# Fitting a minibinder to an addiction module antidote protein

A tyrosine sits on a loop near the start of the target, an addiction module antidote protein from Methylobacteriaceae. Its ring offers a broad surface to pack against, and the helices that follow add histidines, small nonpolar side chains and acids. Our 74-residue minibinder meets this site with its first and third helices.

Target sequence: MALETQPYDSAEHLKTPEHIAAYLDAVLEDNDPALLAHALGVIARARGMTQIAQDVGRSREQLYRTLSDKGNPQLDTLMGVLKSLGLRLSVHPVDVERSA

Starting binder: NNWFEAYLDQRLPEVVRAFDEAAKGDKEVIKEAKEMIEEYLKELEELKDYIAIDEYREFYILAKSMLKELNALQ

This is the structural model for those sequences.
């Protein structure tokens, strides 16, 4: 008998700036650029790839590839995506934990 | 696709609902939700080698982020 499930879409959780910020903070703890690019892709798909692509001046296809674990977004793309999401970069000492 | 991925997907809405209730601030509900999330993370690590890396990352990041938010509430 096959296991039947309804897949949970992580995008359902990623609707508020607070949830998105915590998600990215969790990703950034791993200090892994590929994981960050992937996470931004998940968020972008959750919030609307078309609008974000327009905001950063790229096609949806280009943004999809750039925001994947095989992508390496340029800094202006990274900052543009965050701005489109209502977020900005900030930095913290590695010995200090900050939570949303 | 995968039986293990389907199991983890099936559990995830439960965990998210517990998080949503805990986000309201009740101390006992927060404790219960953290326990559920921690158990989910433990199961995820046990099943890590049997699921696609992309699925593992999705489950892990989401669960970890919810735990971080609940820790900030205490």

All structures and binding effects here are inferred by computation, not observed in experiments. Each trial makes replacements in the template, the best design so far, and is compared with it.

## Trial 1: F19Y+A72I

Is F19Y+A72I predicted to improve binding to the target?

Result: No, it makes predicted binding worse. The binder's Phe19, on helix 1, rests against the target's His13 and His19, while Ala72, on helix 3, has no lasting contact. Tyrosine adds a hydroxyl that may fit poorly beside the histidines, but the variant cannot be placed reliably, and either replacement could be responsible.

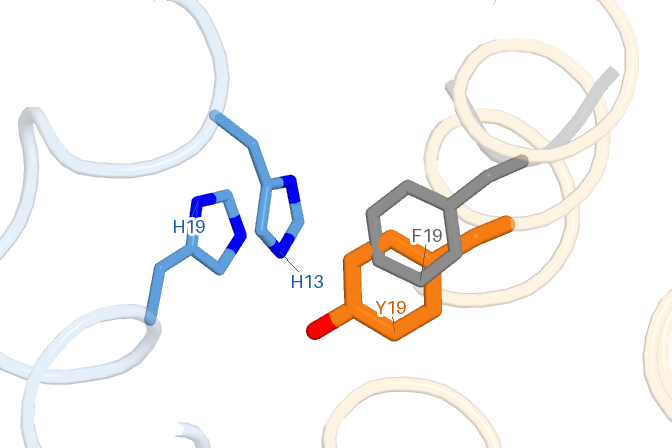
F19Y beside the target's His13 and His19, with the old side chain gray, the new one orange and target residues blue. Here and below, any dashes link polar atoms that lie close in one sampled model; a bond that most other predictions lack is treated as absent in the text.

## Trial 2: L62K+E69Q

Would L62K+E69Q be expected to mature affinity?

Result: No, predicted affinity erodes sharply. On binder helix 3, Leu62 lies against the target's Tyr8 and His13, and Glu69 hydrogen-bonds to its His19 while touching Ala22. No dependable complex emerges for the variant. Plausibly, lysine puts a charge where the rings prefer a nonpolar neighbor, and glutamine removes a charge that suits the histidine.

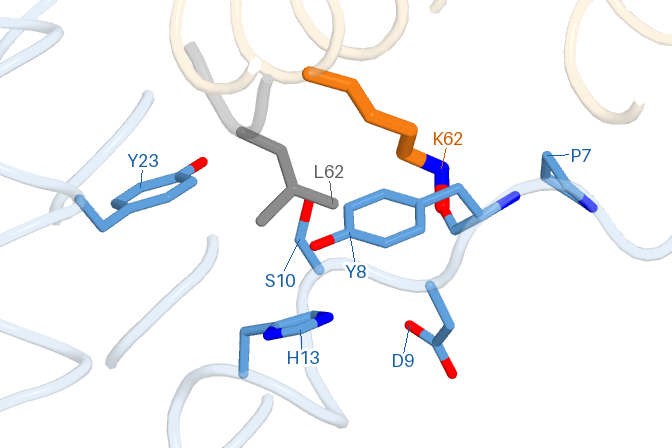
L62K among target residues including Tyr8, Ser10, His13 and Tyr23.

## Trial 3: L62V+S65A

Is the L62V+S65A variant a stronger predicted binder than the template?

Result: No, it is modelled as weaker. Valine stays nonpolar but may be too short to span the target's Tyr8 and His13 as leucine does. One helical turn along, alanine removes the hydroxyl of the binder's Ser65, which nestles against the target's Ala22 and Tyr23. The variant's position is too uncertain to show which loss matters.

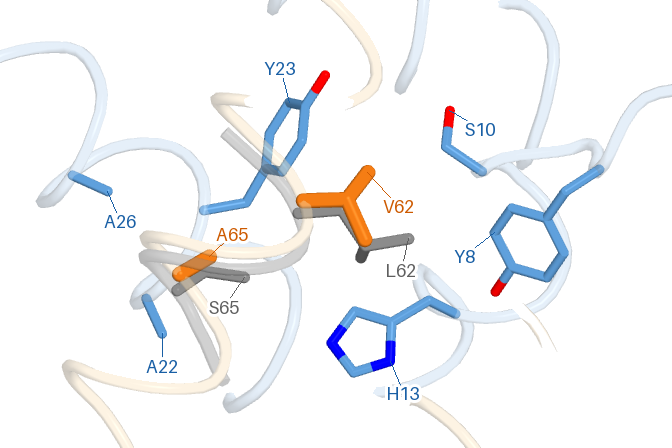
L62V+S65A near the target's Tyr8, His13, Ala22 and Tyr23.

## Trial 4: E69D+A72L

Assume E69D+A72L is introduced. Is binding predicted to drop?

Result: Yes, it is predicted to drop steeply, and the model finds no convincing arrangement. Aspartate keeps the charge of the binder's Glu69 but is one carbon shorter, so it may fail to reach the target's His19. Leucine also adds bulk at position 72, which has no regular partner, so the acid cannot take all the blame.

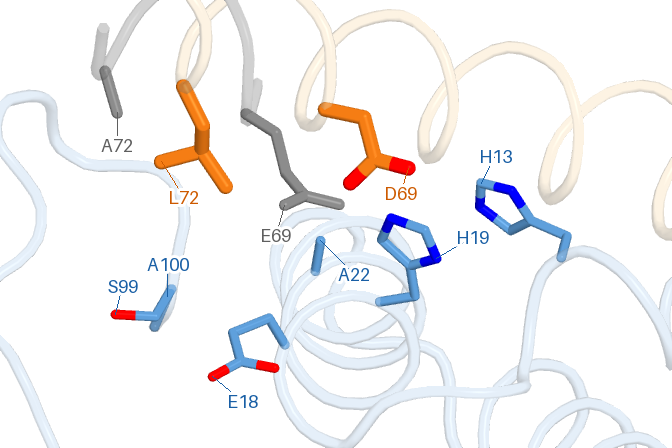
E69D+A72L with target residues including His13, Glu18, His19 and Ala22.

## Trial 5: W3E+L62Y

What is the expected effect of W3E+L62Y on binding?

Result: It is expected to diminish binding. Glutamate replaces the binder's Trp3, a large nonpolar surface on helix 1 that touches the target's Leu3. Tyrosine at 62 could crowd the space leucine occupies beside the target's Tyr8 and His13. Both are guesses, since the variant's contacts remain unresolved.

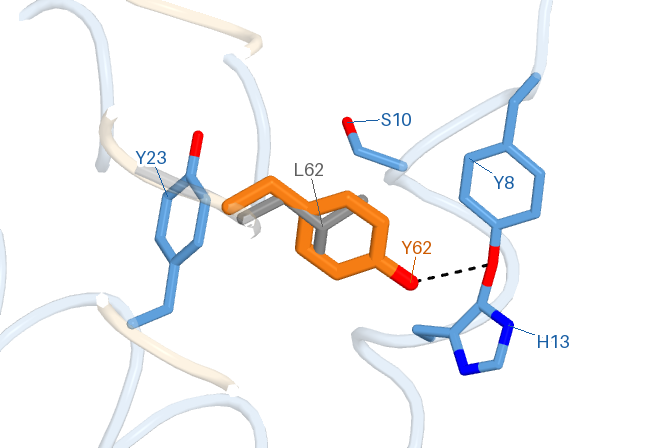
L62Y with the target's Tyr8, Ser10, His13 and Tyr23.

## Trial 6: N1M+E14L

Suppose N1M+E14L is present. Would the design become a poorer binder in the model?

Result: No, it is predicted to be a better one. At the binder's tip, Asn1 has no stable partner, whereas Met1 settles against the target's Pro7. A flexible, nonpolar chain suits a proline ring and may explain the gain. Position 14 on helix 1 makes no lasting target contact before or after, though leucine could help indirectly. Both replacements enter the template.

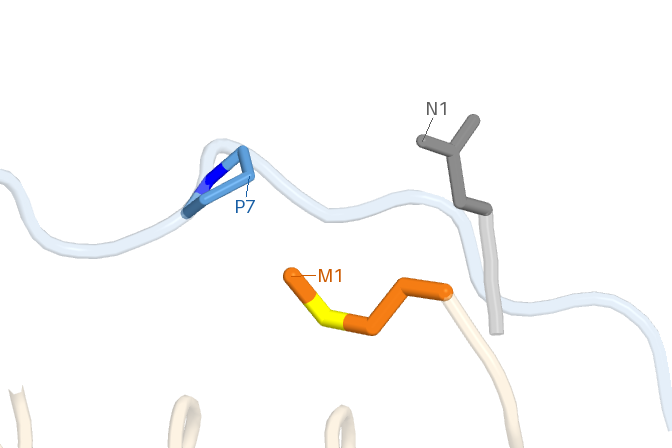
N1M next to the target's Pro7.

## Trial 7: A6F+M66Q

Does A6F+M66Q improve predicted binding?

Result: No, computed binding gets worse. The binder's Met66, on helix 3, leans on the target's His13, and the more polar glutamine may cover that ring less well. Phenylalanine adds bulk at position 6 on helix 1, which has no persistent target contact in this template. Without a trustworthy model of the complex, the cause stays open.

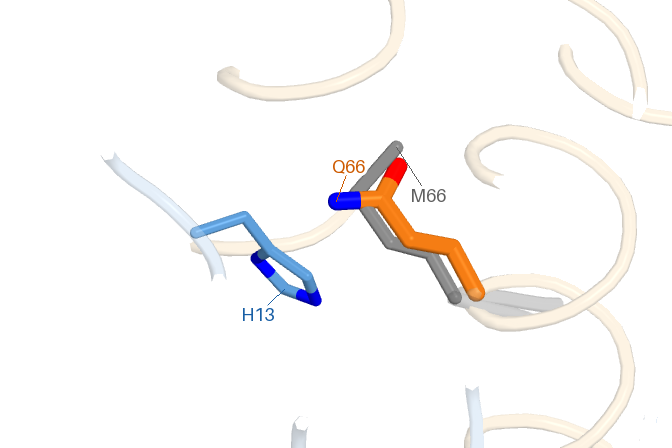
M66Q beside the target's His13.

## Trial 8: D9L+V16F

Would D9L+V16F count as affinity-maturing in the predictions?

Result: No, predicted affinity erodes. On binder helix 1, Asp9 touches the target's Pro7 and hydrogen-bonds to the backbone of its Tyr8, while Val16 sits against that same tyrosine. A leucine side chain cannot hydrogen-bond, and phenylalanine may be too large for valine's place. The variant has no well-defined binding position.

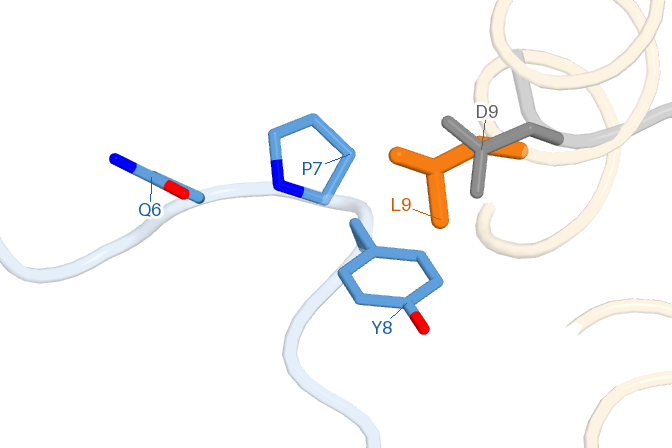
D9L alongside the target's Gln6, Pro7 and Tyr8.

## Trial 9: L62R+S65D

Is the L62R+S65D variant expected to bind more strongly than the template?

Result: No, it is predicted to be much weaker. The binder's Leu62 now contacts the target's Tyr8, Ser10 and His13, and Ser65 still meets Ala22 and Tyr23. Both replacements bring larger, charged groups into these close quarters, where shedding water is probably costly. The model cannot settle on a bound arrangement.

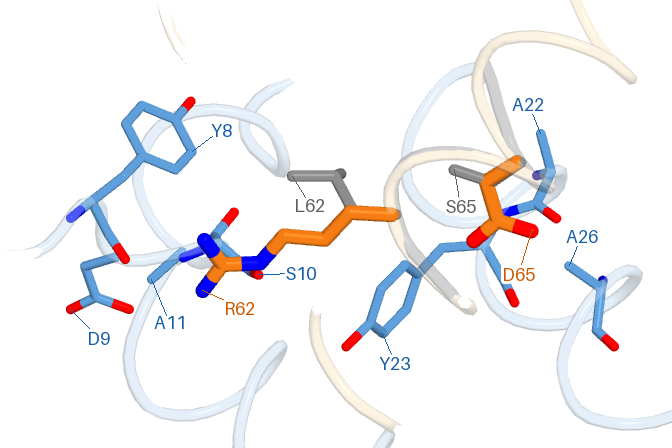
L62R+S65D laid onto the template's pose, near the target's Tyr8, Ser10, Ala22 and Tyr23.

## Trial 10: P13R+Y60K

Assume P13R+Y60K is introduced. Is binding predicted to fall?

Result: No, it is predicted to rise. The binder's Pro13 touches only the target's Tyr8. Arg13 keeps that contact, forms a salt bridge with the target's Glu4 and hydrogen-bonds to the backbone of its Gln6. A long, positive side chain seems suited to this loop, and removing proline may also steady helix 1. On helix 3, Tyr60 grazes the target's Asp30, while Lys60 finds no regular partner.

Elsewhere, the binder's Glu55 reaches the target's Pro7, Glu58 hydrogen-bonds to its Tyr23, and Ser65 bonds to that tyrosine's backbone. The binder's Arg57 lets go of the target's Asp32 and Leu35, and Lys64 stops touching Ala26. Both replacements are carried forward, with their individual shares unknown.

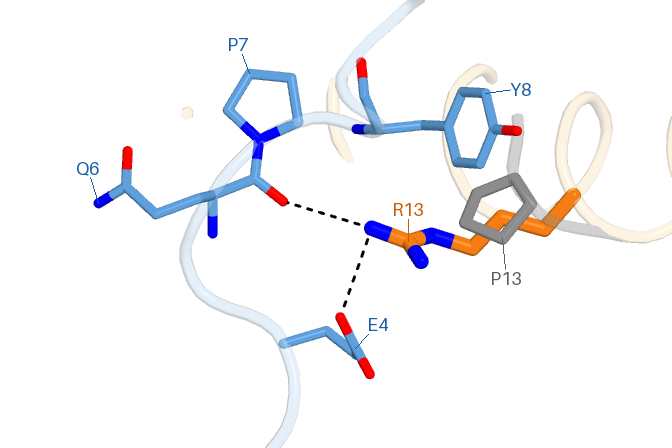
P13R with the target's Glu4, Gln6, Pro7 and Tyr8.

## Trial 11: D9I+E69K

What effect is D9I+E69K expected to have on binding?

Result: It is expected to diminish binding greatly. Isoleucine cannot reproduce the hydrogen bond from the binder's Asp9 to the target's Tyr8 backbone, and lysine reverses the charge facing the target's His19. Disturbing polar contacts on both binding helices may be why no credible complex appears.

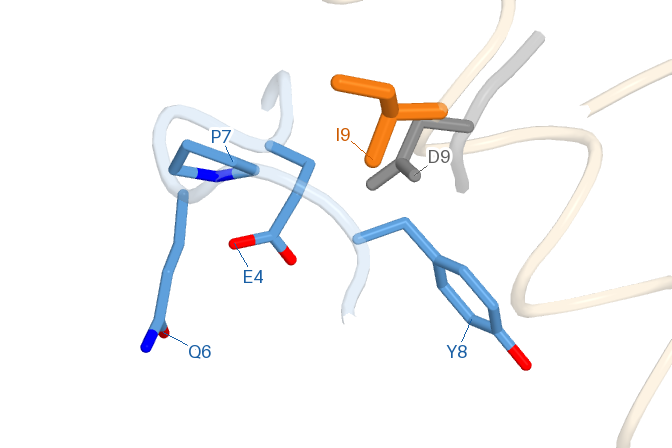
D9I near the target's Glu4, Gln6, Pro7 and Tyr8.

## Trial 12: D9H+E69T

Suppose D9H+E69T is present. Would predicted binding be poorer?

Result: Yes, far poorer in the model. The binder's His9 keeps the contact with the target's Pro7 and the hydrogen bond to its Tyr8 backbone, though it no longer packs against that tyrosine. Thr69 loses the target's His19 altogether and only brushes Ala22.

The binder's Arg13 also loses its salt bridge, Glu55 leaves the target's Pro7, and Glu58 gives up its bond to Tyr23 and lies near the target's like-charged Asp9. Every variant replacing Glu69 has fared much worse, suggesting that its length and charge both matter, although none changes it alone.

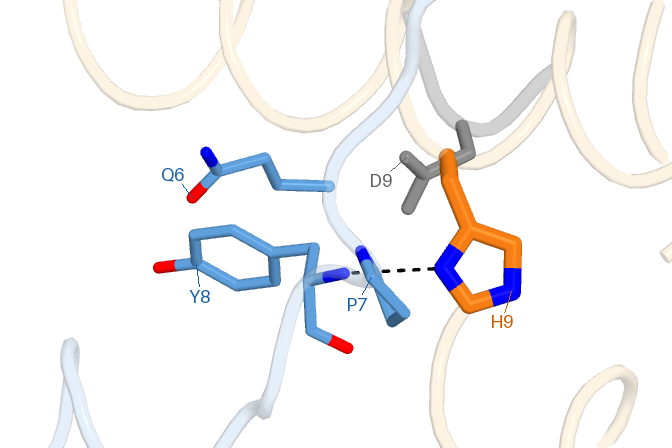
D9H beside the target's Gln6, Pro7 and Tyr8.

## Trial 13: I61V+K68D

Is I61V+K68D predicted to improve binding?

Result: Yes, modelled binding improves. On binder helix 3, Ile61 contacts the target's Tyr23, Val27 and Leu35, while the smaller Val61 meets Ala26 and Val27. Lys68 lies along the target's Asp25, Ala26 and Glu29 and forms a salt bridge with the last. Asp68 instead puts a negative charge near Glu29, which does not explain a gain.

Valine may let the helix seat differently. The binder's Glu58 now packs against the target's Tyr23, Phe59 reaches Tyr8, and Arg57 regains its salt bridge to Asp32. However, Arg13 loses its bridge to the target's Glu4, and Ser65 its backbone hydrogen bond. The pair joins the template.

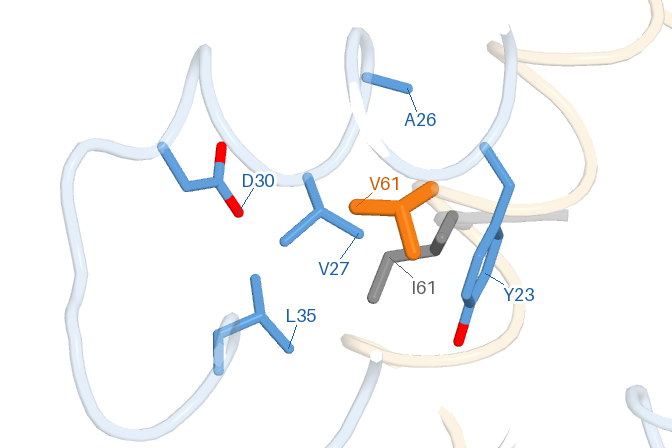
I61V among the target's Tyr23, Ala26, Val27, Asp30 and Leu35.

## Trial 14: E58K+M66W

Would E58K+M66W be predicted to mature affinity?

Result: No, computed affinity erodes severely, leaving no reliable bound structure. The binder's Glu58 hydrogen-bonds to the target's Ser10, Tyr23 and His38. Lysine cannot accept hydrogen bonds as a carboxylate does, so it probably disrupts this network. Tryptophan may also fit the target's His13 less well than the slim, flexible Met66.

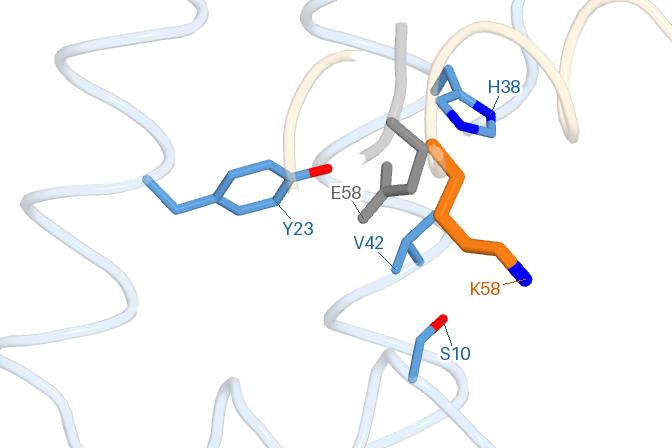
E58K with the target's Ser10, Tyr23, His38 and Val42.

## Trial 15: Q10N+L73K

Is the Q10N+L73K variant a stronger predicted binder than the template?

Result: No, the two are about equivalent in the model, and the template stays. The binder's Gln10, on helix 1, just skims the target's Met1, and the shorter asparagine has no lasting contact. Near the end of helix 3, neither Leu73 nor Lys73 engages the target consistently. There seems to be little at stake in either place.

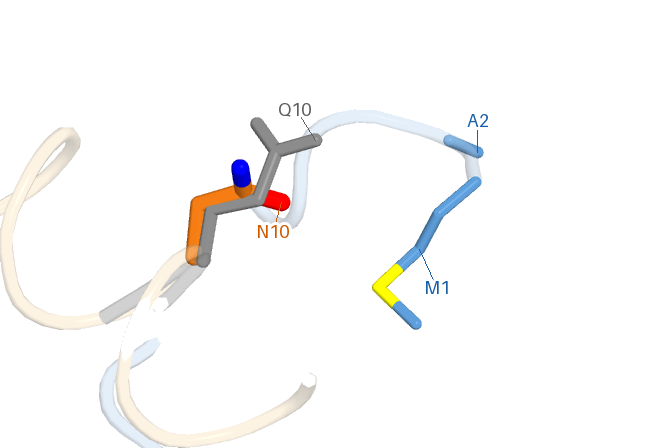
Q10N near the target's Met1 and Ala2.

## Trial 16: V61A+K64H

Assume V61A+K64H is introduced. Is binding predicted to drop?

Result: Yes, a large drop is predicted. Alanine may be too small to cover the target's Ala26 and Val27 as the binder's Val61 does. Histidine, shorter and mostly neutral, is unlikely to preserve the salt bridge from the binder's Lys64 to the target's Glu29. The variant's placement is too doubtful to confirm either idea.

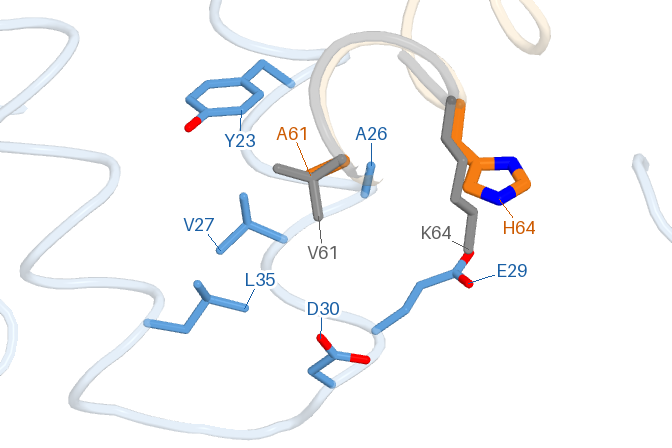
V61A+K64H with target residues including Ala26, Val27 and Glu29.

## Trial 17: V61I+D68W

What is the expected effect of V61I+D68W on binding?

Result: It is expected to diminish binding substantially. The binder's Ile61 recovers its contacts with the target's Tyr23, Val27 and Leu35. Trp68 removes the like-charge pairing but lays a bulky ring against the target's acidic Asp25 and Glu29.

The binder's Arg13 gains a hydrogen bond to the target's Pro7 backbone, but Glu58 no longer packs against Tyr23, nor Phe59 against Tyr8. Those two contacts arrived with Val61, which hints that valine seats the helix better, though position 68 changes on both occasions.

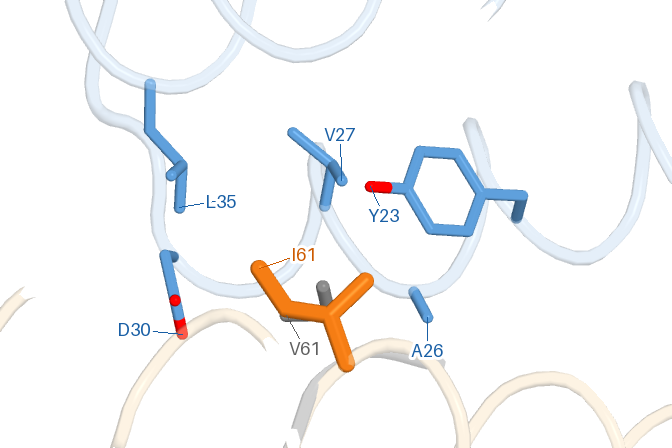
V61I among the target's Tyr23, Ala26, Val27, Asp30 and Leu35.

## What this target wants

The best design comes from trial 13. It carries N1M+P13R+E14L+Y60K+I61V+K68D, has a confidently modelled interface and is predicted to bind far better than the starting binder.

Final binder: MNWFEAYLDQRLRLVVRAFDEAAKGDKEVIKEAKEMIEEYLKELEELKDYIAIDEYREFKVLAKSMLDELNALQ

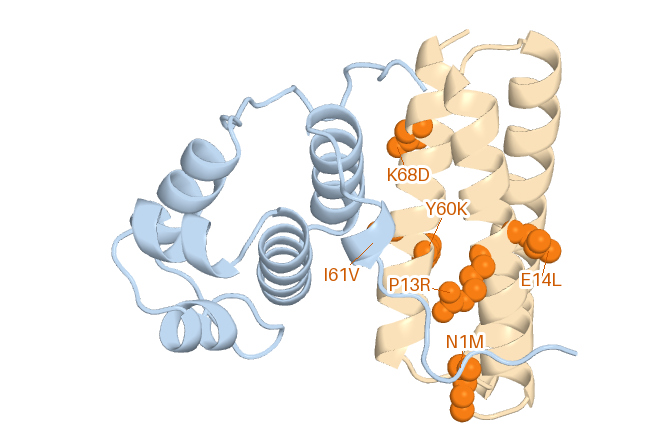
The whole final complex, with the target pale blue, the binder pale orange and side chains that differ from the start as orange spheres.

Because replacements come in pairs, preferences at single positions are inferences. Along the target's Tyr8 loop, the predictions favor nonpolar cover from the binder's Leu12, Val16, Phe59 and Leu62, with Met1 against the target's Pro7. The binder's Asp9 and Arg13 add hydrogen bonds to the loop's backbone.

On the target's helices, the predictions favor glutamates at binder positions 58 and 69, the first facing Ser10, Tyr23 and His38 and the second His19. The binder's Phe19 and Met66 cover the target's His13, a small Ser65 fits against Ala22 and Tyr23, and a medium-sized Val61 meets Ala26 and Val27. Positive side chains at binder positions 57 and 64 pair with the target's Asp32 and Glu29, while positions 10 and 73 appear tolerant.

The predictions argue against shortening, neutralizing or reversing the binder's Glu69, putting a positive charge at 58, or making position 9 nonpolar. They also disfavor charge at 62 and 65, a smaller or aromatic substitute for Leu62, and tryptophan at 66 or 68.